Tuning a nanobody against a bacterial DUF4258 protein

The starting design is a 126-residue nanobody that sits across the strands of a bacterial DUF4258 domain-containing protein and reaches onto a neighboring helix. Every structure and binding outcome here is a computed prediction, not a measurement.

Target: MVVRFHPHAREKMAERGATEDEVSASVKQGERFPARFGRSGFRRNFPFDREWRGKHYKSKQVETYAVREGDEWLVITVITRYF

Starting nanobody: QVQLVESGGGSVQAGGSLRLSCAASGNIYLIEAMGWFRQAPGKEREGVAALDDLSGRTYYADSVKGRFTVSLDNAKNTVYLQMNSLKPEDTALYYCAAGLNLLRGGRIKVEQFSYWGQGTQVTVSA

Backbone model:
């Protein structure tokens, strides 16, 4: 299973604090759900236990939105939640 | 490229209802937000309602809260604006808009949106 990243996704990953490993893990091992506008969604929680923008959080959730292209996933965007 | 086509505008008496539709096509997989704006003659274009496409969260201008509802039909890639209890001051040209970023702070700002429809007229008589 190949996971590729749209330039838009890379911009949002940097902005929202998601790493390639986390996004790839969400696609390969996360909870899959249908998303809007022809995308598939993938959700996974990760231990974090560190600071994000000056505040400490125990966990991070990564939601990845991708489209299927043949045998590959093209990641379009991500959202993150810290808690 | 994203194309947006509005429909459902028209004339109605105060207290009436209308439903606007906005069909999205093209590279719609890039959309993160959908919104409705309006512009009355001599006034600035203002945000009316918006939907964060990823989270499903909705936002409304104070002047329309409780009367207007924004929603999305995933099967048709169409966003709706249900307008109830219409008032003469709701008279305006209504625009559908699509944005490539998540909505910030619940504010509905023109600069958050990259693609725009041509507009559909709504006229509410007293």
């Amino acid at each position: 299973m190949v996971v590729r990243f749209h330039p838009h996704a890379r911009e949002k990953m940097a902005e929202r604090g998601a790493t390639e490993d986390e996004v790839s893990a969400s696609v390969k091992q996360g909870e899959r759900f249908p998303a809007r506008f022809g995308r598939s969604g993938f959700r996974r929680n990760f231990p974090f236990d560190r600071e994000w923008r000056g505040k400490h959080y125990k966990s991070k959730q990564v939601e990845t939105y991708a489209v299927r292209e043949g045998d590959e996933w093209l990641v379009i965007t991500v959202i993150t939640r810290y808690f | 490229q994203v194309q947006l086509v509005e429909s459902g505008g028209g004339s109605v008496q105060a207290g009436g209802s209308l439903r606007l539709s906005c069909a999205a096509s093209g590279n719609i997989y890039l959309i993160e937000a959908m919104g409705w704006f309006r512009q009355a003659p001599g006034k600035e274009r203002e945000g009316v309602a918006a939907l964060d496409d990823l989270s499903g969260r909705t936002y409304y201008a104070d002047s329309v809260k409780g009367r207007f509802t924004v929603s999305l039909d995933n099967a048709k890639n169409t966003v709706y604006l249900q307008m109830n209890s219409l008032k003469p001051e709701d008279t305006a040209l209504y625009y559908c808009a699509a944005g490539l970023n998540l909505l910030r702070g619940g504010r509905i700002k023109v600069e958050q949106f990259s693609y725009w429809g041509q507009g559909t007229q709504v006229t509410v008589s007293a």

Residues are numbered sequentially along each chain. The binder's CDR1 loop forms backbone hydrogen bonds with target Arg39 and joins CDR2 and the framework in surrounding target Phe37. CDR2 also lies against the strands, while CDR3 meets Lys12 and Arg16 on the target's helix. Each round mutates the best design so far, called the parent.

Round 1 puts threonine in place of Ser55 in CDR2 and aspartate in place of Ser114 in CDR3. Neither serine has a steady target contact. The modeled complex suggests that the pair tightens binding, and it becomes the parent. Thr55 grazes target Arg36, Ile79 and Arg81, while Asp114 finds no partner. Binder Asp53 loses its packing against target Arg36 and its salt bridge to Arg39. These contacts don't explain the gain, and neither mutation can be credited alone.

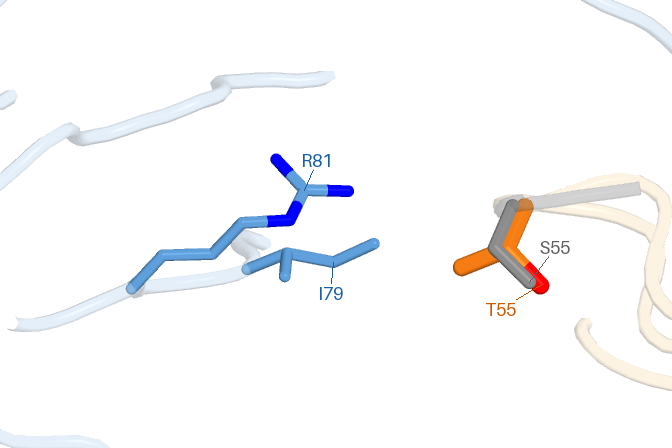
Threonine (orange) in place of binder Ser55 (gray), with target Ile79 and Arg81 in blue. In every panel, a dashed line is a polar contact in that particular model; the description keeps to bonds found in a majority of the models.

Round 2 tries alanine in place of Glu32 in CDR1 and histidine in place of Gly56 in CDR2. Glu32 hydrogen-bonds to target His8 and Thr77, rests against Thr77 and forms a salt bridge with Arg16; Gly56 skims target Arg36. The variant shows sharply reduced predicted binding and is dropped. It has no reliably modeled position on the target, so there are no new contacts to read. Losing the glutamate's polar network is a plausible cause, though a bulky histidine could also disturb CDR2.

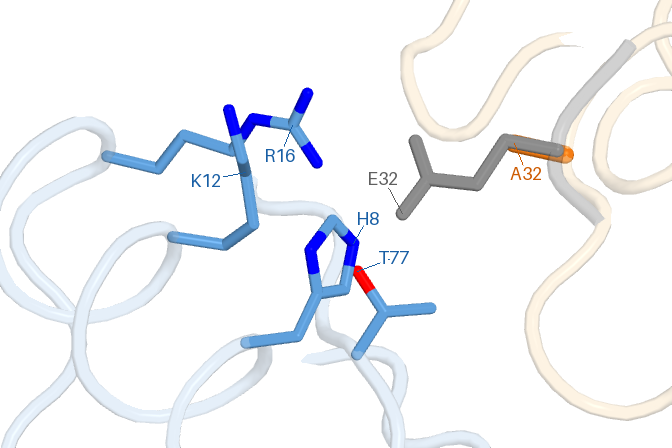
Alanine in place of binder Glu32, with target His8, Lys12, Arg16 and Thr77.

Round 3 puts alanine in place of Asp53, a CDR2 residue that leans on target Phe37 and makes a backbone hydrogen bond with Arg36. Affinity is estimated to be far higher than the parent's, and the mutation is carried forward. Ala53 still meets Phe37, but its backbone bond now goes to target Arg39. The aspartate had already lost its salt bridge, so it may have been paying to shed water beside an aromatic ring with little in return. A small nonpolar side chain would avoid that cost.

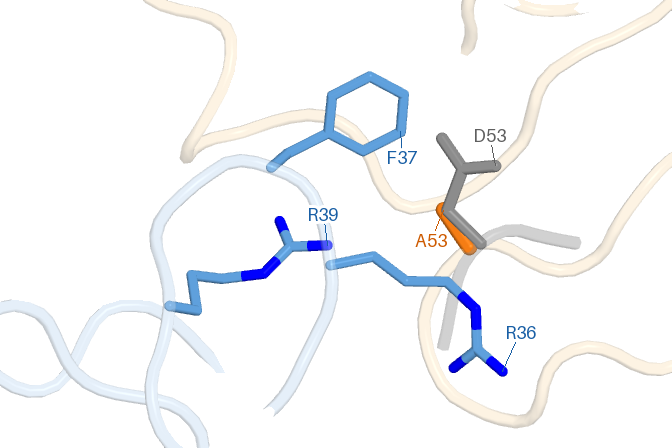
Alanine in place of binder Asp53, with target Arg36, Phe37 and Arg39.

Round 4 tests leucine in place of Ile28, which lies against target Phe37 from CDR1. Introduced into the binder, it leaves predicted affinity about the same, so the parent stays. Leu28 meets the same ring, and binder Leu30 gains contact with target His6. Either hydrophobic shape appears to serve here.

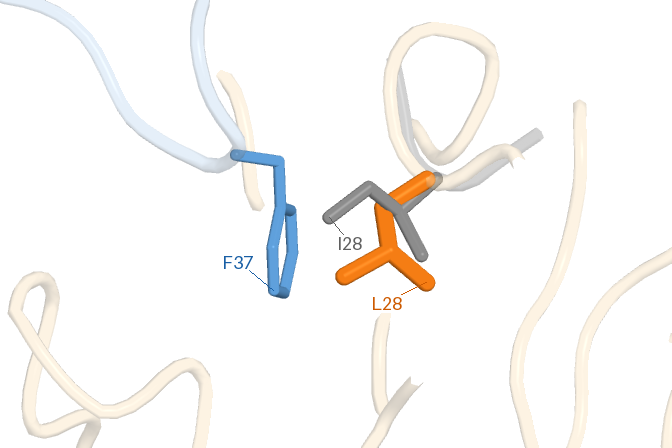
Leucine in place of binder Ile28, with target Phe37.

Round 5 places serine in place of Asp52, a CDR2 residue with no lasting target contact. The model suggests essentially no change in binding, and the mutation is set aside. Ser52 only brushes target Arg36, so removing an acid from this loop does not seem to be a benefit in itself.

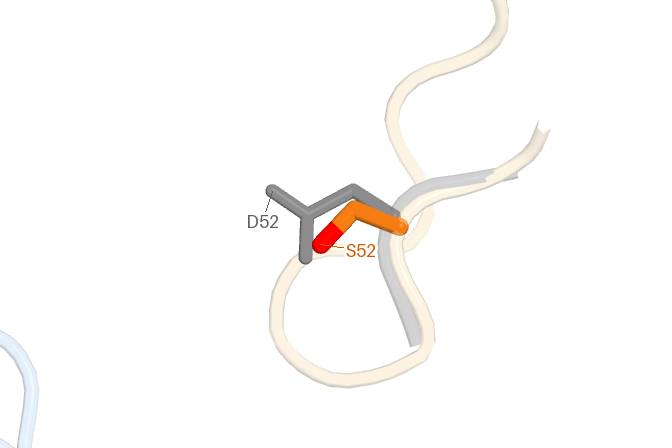
Serine in place of binder Asp52, with no target residue close enough to show.

Round 6 tries proline in place of Arg104, whose positive charge in CDR3 sits near that of the target's Arg53. The variant shows about the same predicted binding and is not kept. Pro104 removes the pairing of like charges but makes no steady contact. Any repulsion was probably weak, or its relief is offset by the proline.

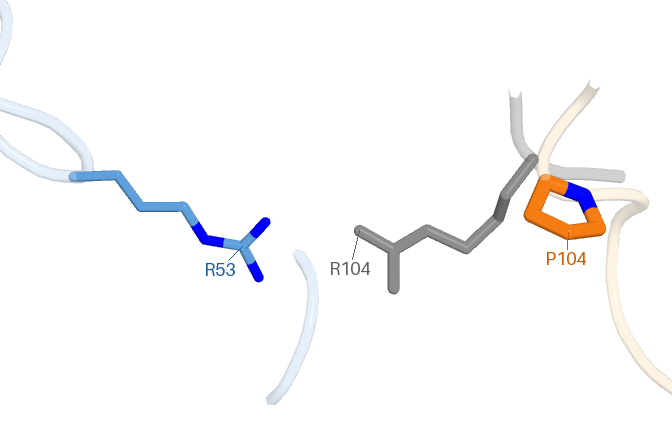
Proline in place of binder Arg104, with target Arg53.

Round 7 combines proline in place of Leu30 in CDR1 with isoleucine in place of Thr55. Leu30 rests on target His8, and Thr55 grazes target Arg36, Ile79 and Arg81. Estimated affinity is close to the parent's, and the parent stands. Pro30 keeps the His8 contact, while Ile55 adds target Glu63 and Tyr65 to its neighbors. Its contacts all remain glancing, which may be why the extra hydrophobic bulk brings no evident gain.

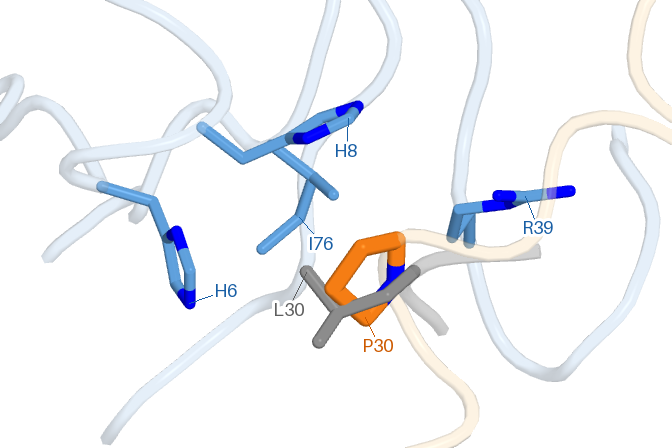
Proline in place of binder Leu30, with target His6, His8, Arg39 and Ile76.

Round 8 puts phenylalanine in place of Tyr29 and valine in place of Leu30, both in CDR1. Tyr29 lies against target Val67 and Ile76 and makes a backbone hydrogen bond with Arg39; Leu30 meets target His8. Together, the mutations compromise predicted affinity and are discarded. Phe29 preserves the tyrosine's contacts, but Val30 only skims target His6, His8, Arg39 and Ile76. The shorter valine may not reach far enough to pack well, although the missing tyrosine hydroxyl could contribute.

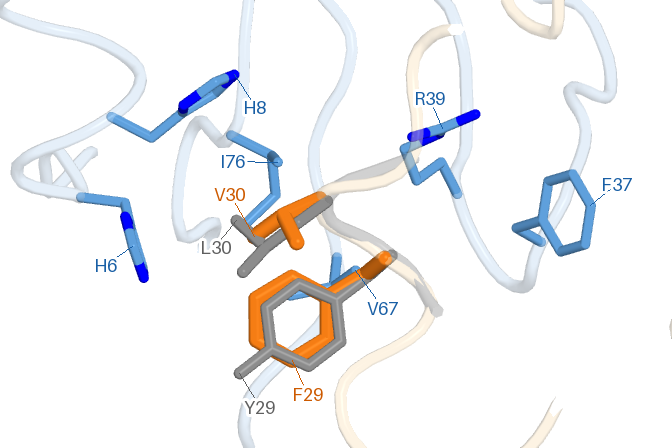
Phenylalanine and valine in place of binder Tyr29 and Leu30, with target His6, His8, Arg39, Val67 and Ile76.

Round 9 tests aspartate in place of Gln112, a CDR3 residue without a steady partner on the target. The modeled complex suggests that binding is about unchanged, so Gln112 stays. Asp112 finds no partner either, and negative charge added away from the target's basic residues seems to do little.

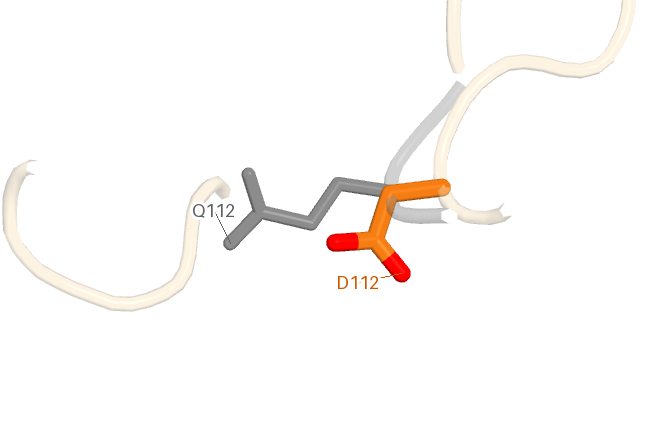
Aspartate in place of binder Gln112, with no target residue close enough to show.

Round 10 pairs phenylalanine in place of Tyr29 with glutamate in place of Thr55. The tyrosine contacts target Arg39, Val67 and Ile76, while the threonine lightly touches target Arg36, Ile79 and Arg81. The variant shows essentially unchanged predicted binding and is not adopted. Phe29 again keeps the old contacts, and Glu55 settles against Ile79 and forms a salt bridge with Arg81. That bridge may only repay the cost of pulling charges out of water, or the mutations may offset each other.

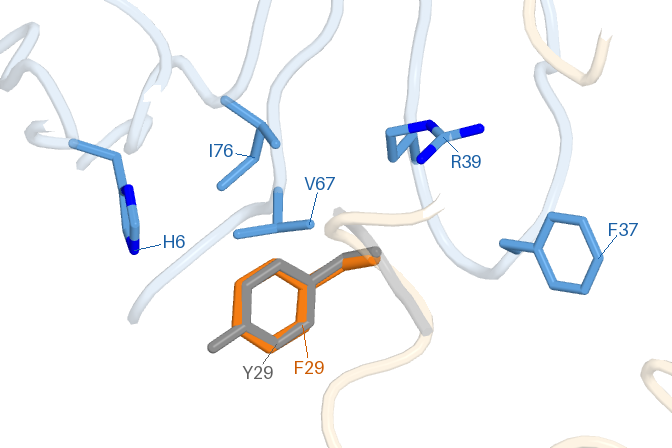
Phenylalanine in place of binder Tyr29, with target Arg39, Val67 and Ile76.

Round 11 puts serine in place of Asn101, which hydrogen-bonds from CDR3 to target Lys12. Affinity is estimated to be near the parent's, and the asparagine is retained. Ser101 makes the same bond, suggesting that either small polar side chain can offer the lysine an acceptor.

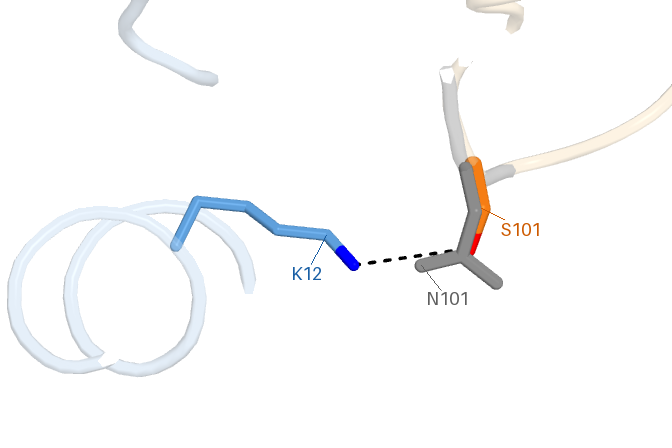
Serine in place of binder Asn101, with target Lys12.

Round 12 introduces methionine in place of Tyr29 and lysine in place of Glu32. The tyrosine meets target Arg39, Val67 and Ile76, and the glutamate engages target His8, Arg16 and Thr77. Predicted affinity is severely compromised, and the parent stays. Met29 loses Ile76. Lys32 still contacts His8 and Thr77, but the Arg16 salt bridge and the Thr77 hydrogen bond are gone. In CDR3, Asn101 lets go of target Lys12, and Leu102 of Arg16. A positive charge facing this basic helix probably repels it, though the methionine may share the blame.

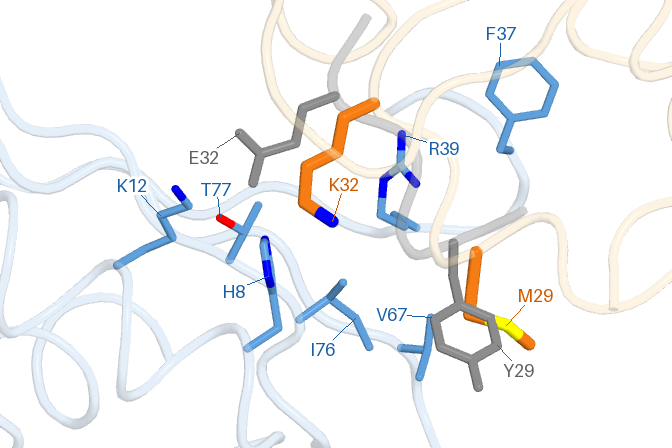
Methionine and lysine in place of binder Tyr29 and Glu32, with target His8, Lys12, Val67, Ile76 and Thr77.

Round 13 tries alanine in place of Leu54. This CDR2 leucine nestles against target Tyr65, Thr77 and Ile79, with backbone hydrogen bonds to Arg36 and Tyr65. The model suggests much looser binding, so the leucine stays. Ala54 keeps the Arg36 bond and still touches Tyr65, but loses the Tyr65 bond and no longer reaches Thr77 or Ile79. Binder Ala53 also shifts its backbone bond from target Arg39 to Arg36. Because the mutation comes alone, it points directly to position 54, where leucine likely both covers the patch and positions the loop.

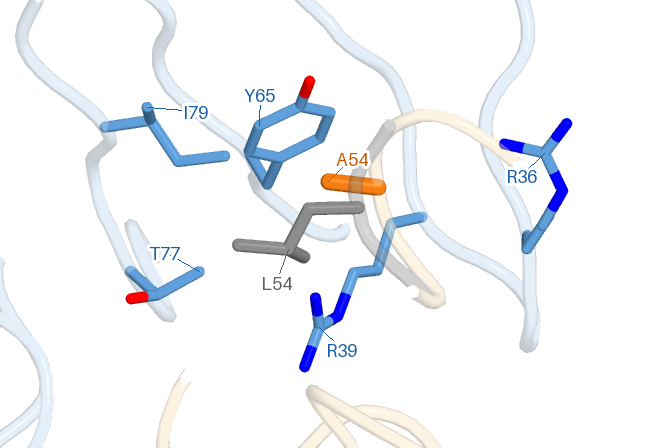
Alanine in place of binder Leu54, with target Arg36, Arg39, Tyr65, Thr77 and Ile79.

Round 14 combines phenylalanine in place of Tyr29, over target Val67 and Ile76, with tyrosine in place of Leu54, over target Tyr65, Thr77 and Ile79. The variant shows greatly reduced predicted binding and is dropped. Phe29 holds its contacts. Tyr54 covers the leucine's patch and reaches target Arg39, but loses the backbone bond to Tyr65. Binder Ala53 loses its bond to Arg39, and binder Glu32 stops packing against Thr77. The larger ring probably pushes its neighbors out of position, although it is not tested alone.

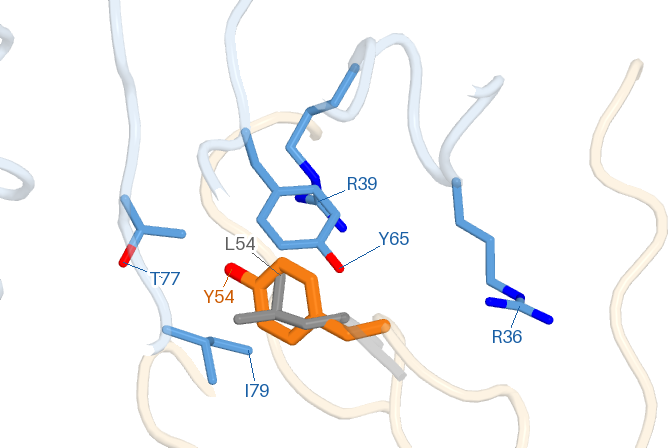
Tyrosine in place of binder Leu54, with target Arg36, Arg39, Tyr65, Thr77 and Ile79.

Round 15 puts serine in place of Ala33 in CDR1 and proline in place of Leu103 in CDR3. Neither original residue has a steady target contact. Affinity is estimated to be higher than the parent's, and both mutations are carried forward. The new residues have no steady contacts either, so direct interactions don't explain the result. Proline might stiffen CDR3, or serine might support CDR1, but their effects cannot be separated.

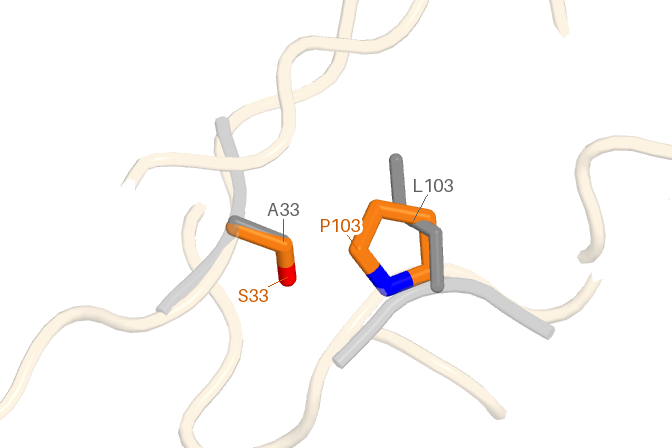
Serine and proline in place of binder Ala33 and Leu103, with no target residue close enough to show.

Round 16 tests phenylalanine in place of Tyr29 with aspartate in place of Glu32. In this parent, the tyrosine contacts target Arg39 and Ile76, and the glutamate still links target His8, Arg16 and Thr77. The pair gives a much weaker predicted affinity and is discarded. Phe29 adds packing against target Arg39 and Val67, but Asp32 keeps only the His8 hydrogen bond. Binder Leu30 and Leu102 lose their contacts with His8 and Arg16, respectively. Aspartate has glutamate's charge but is one carbon shorter, so lost reach is the likely explanation.

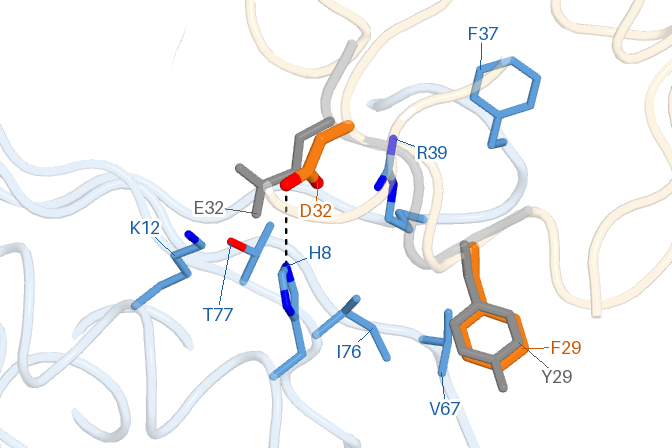
Phenylalanine and aspartate in place of binder Tyr29 and Glu32, with target His8, Arg39, Val67, Ile76 and Thr77.

Round 17 puts proline in place of Leu54 and alanine in place of Gly56. The leucine covers target Tyr65, Thr77 and Ile79, and the glycine brushes target Arg36. The modeled complex suggests far looser binding, and the parent stands. Pro54 keeps the backbone bonds but loses Thr77, while Ala56 still just grazes Arg36. Elsewhere, binder Glu32 loses its salt bridge, Leu30 leaves target His8, and Ala53 switches its bond from target Arg39 to Arg36. The compact, rigid proline may alter how the nanobody seats, though the alanine could play a part.

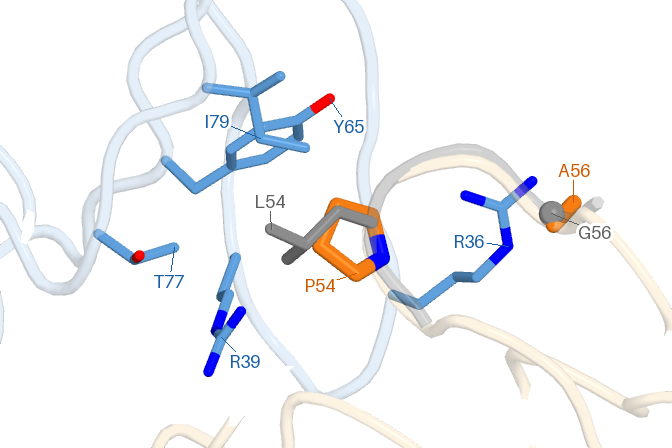
Proline and alanine in place of binder Leu54 and Gly56, with target Arg36, Arg39, Tyr65, Thr77 and Ile79.

The best design is the one from round 15, carrying Ser33, Ala53, Thr55, Pro103 and Asp114. Its interface is modeled with confidence, and it is predicted to bind far better than the starting nanobody.

Final nanobody: QVQLVESGGGSVQAGGSLRLSCAASGNIYLIESMGWFRQAPGKEREGVAALDALTGRTYYADSVKGRFTVSLDNAKNTVYLQMNSLKPEDTALYYCAAGLNLPRGGRIKVEQFDYWGQGTQVTVSA

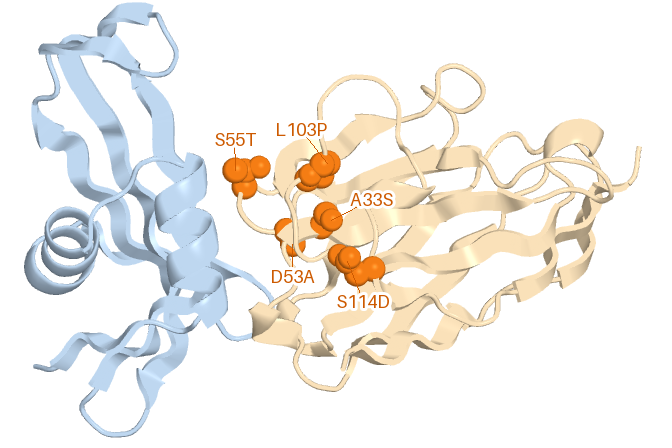
The final complex, with the target in pale blue, the binder in pale orange and the side chains that differ from the start as orange spheres.

Against this target, the predictions favor glutamate at binder position 32, with the charge and length to join target His8, Arg16 and Thr77, and leucine at 54, sized to fit against target Tyr65, Thr77 and Ile79. They favor a small, uncharged alanine at 53, which joins binder Ile28, Ile31, Met34, Leu72 and Asn77 around target Phe37. Backbone hydrogen bonds from binder positions 29, 31 and 53 hold target Arg39.

The models allow more freedom elsewhere in the binder: isoleucine or leucine at 28, asparagine or serine at 101, and apparently several side chains at 55. An aromatic ring at 29 maintains contact with target Ile76, and position 30 seems best served by a residue that packs against target His8. The choices to avoid are aspartate at 53, a shorter or positive residue at 32, and a smaller, bulkier or more rigid one at 54, bearing in mind that most of these were tried alongside another mutation.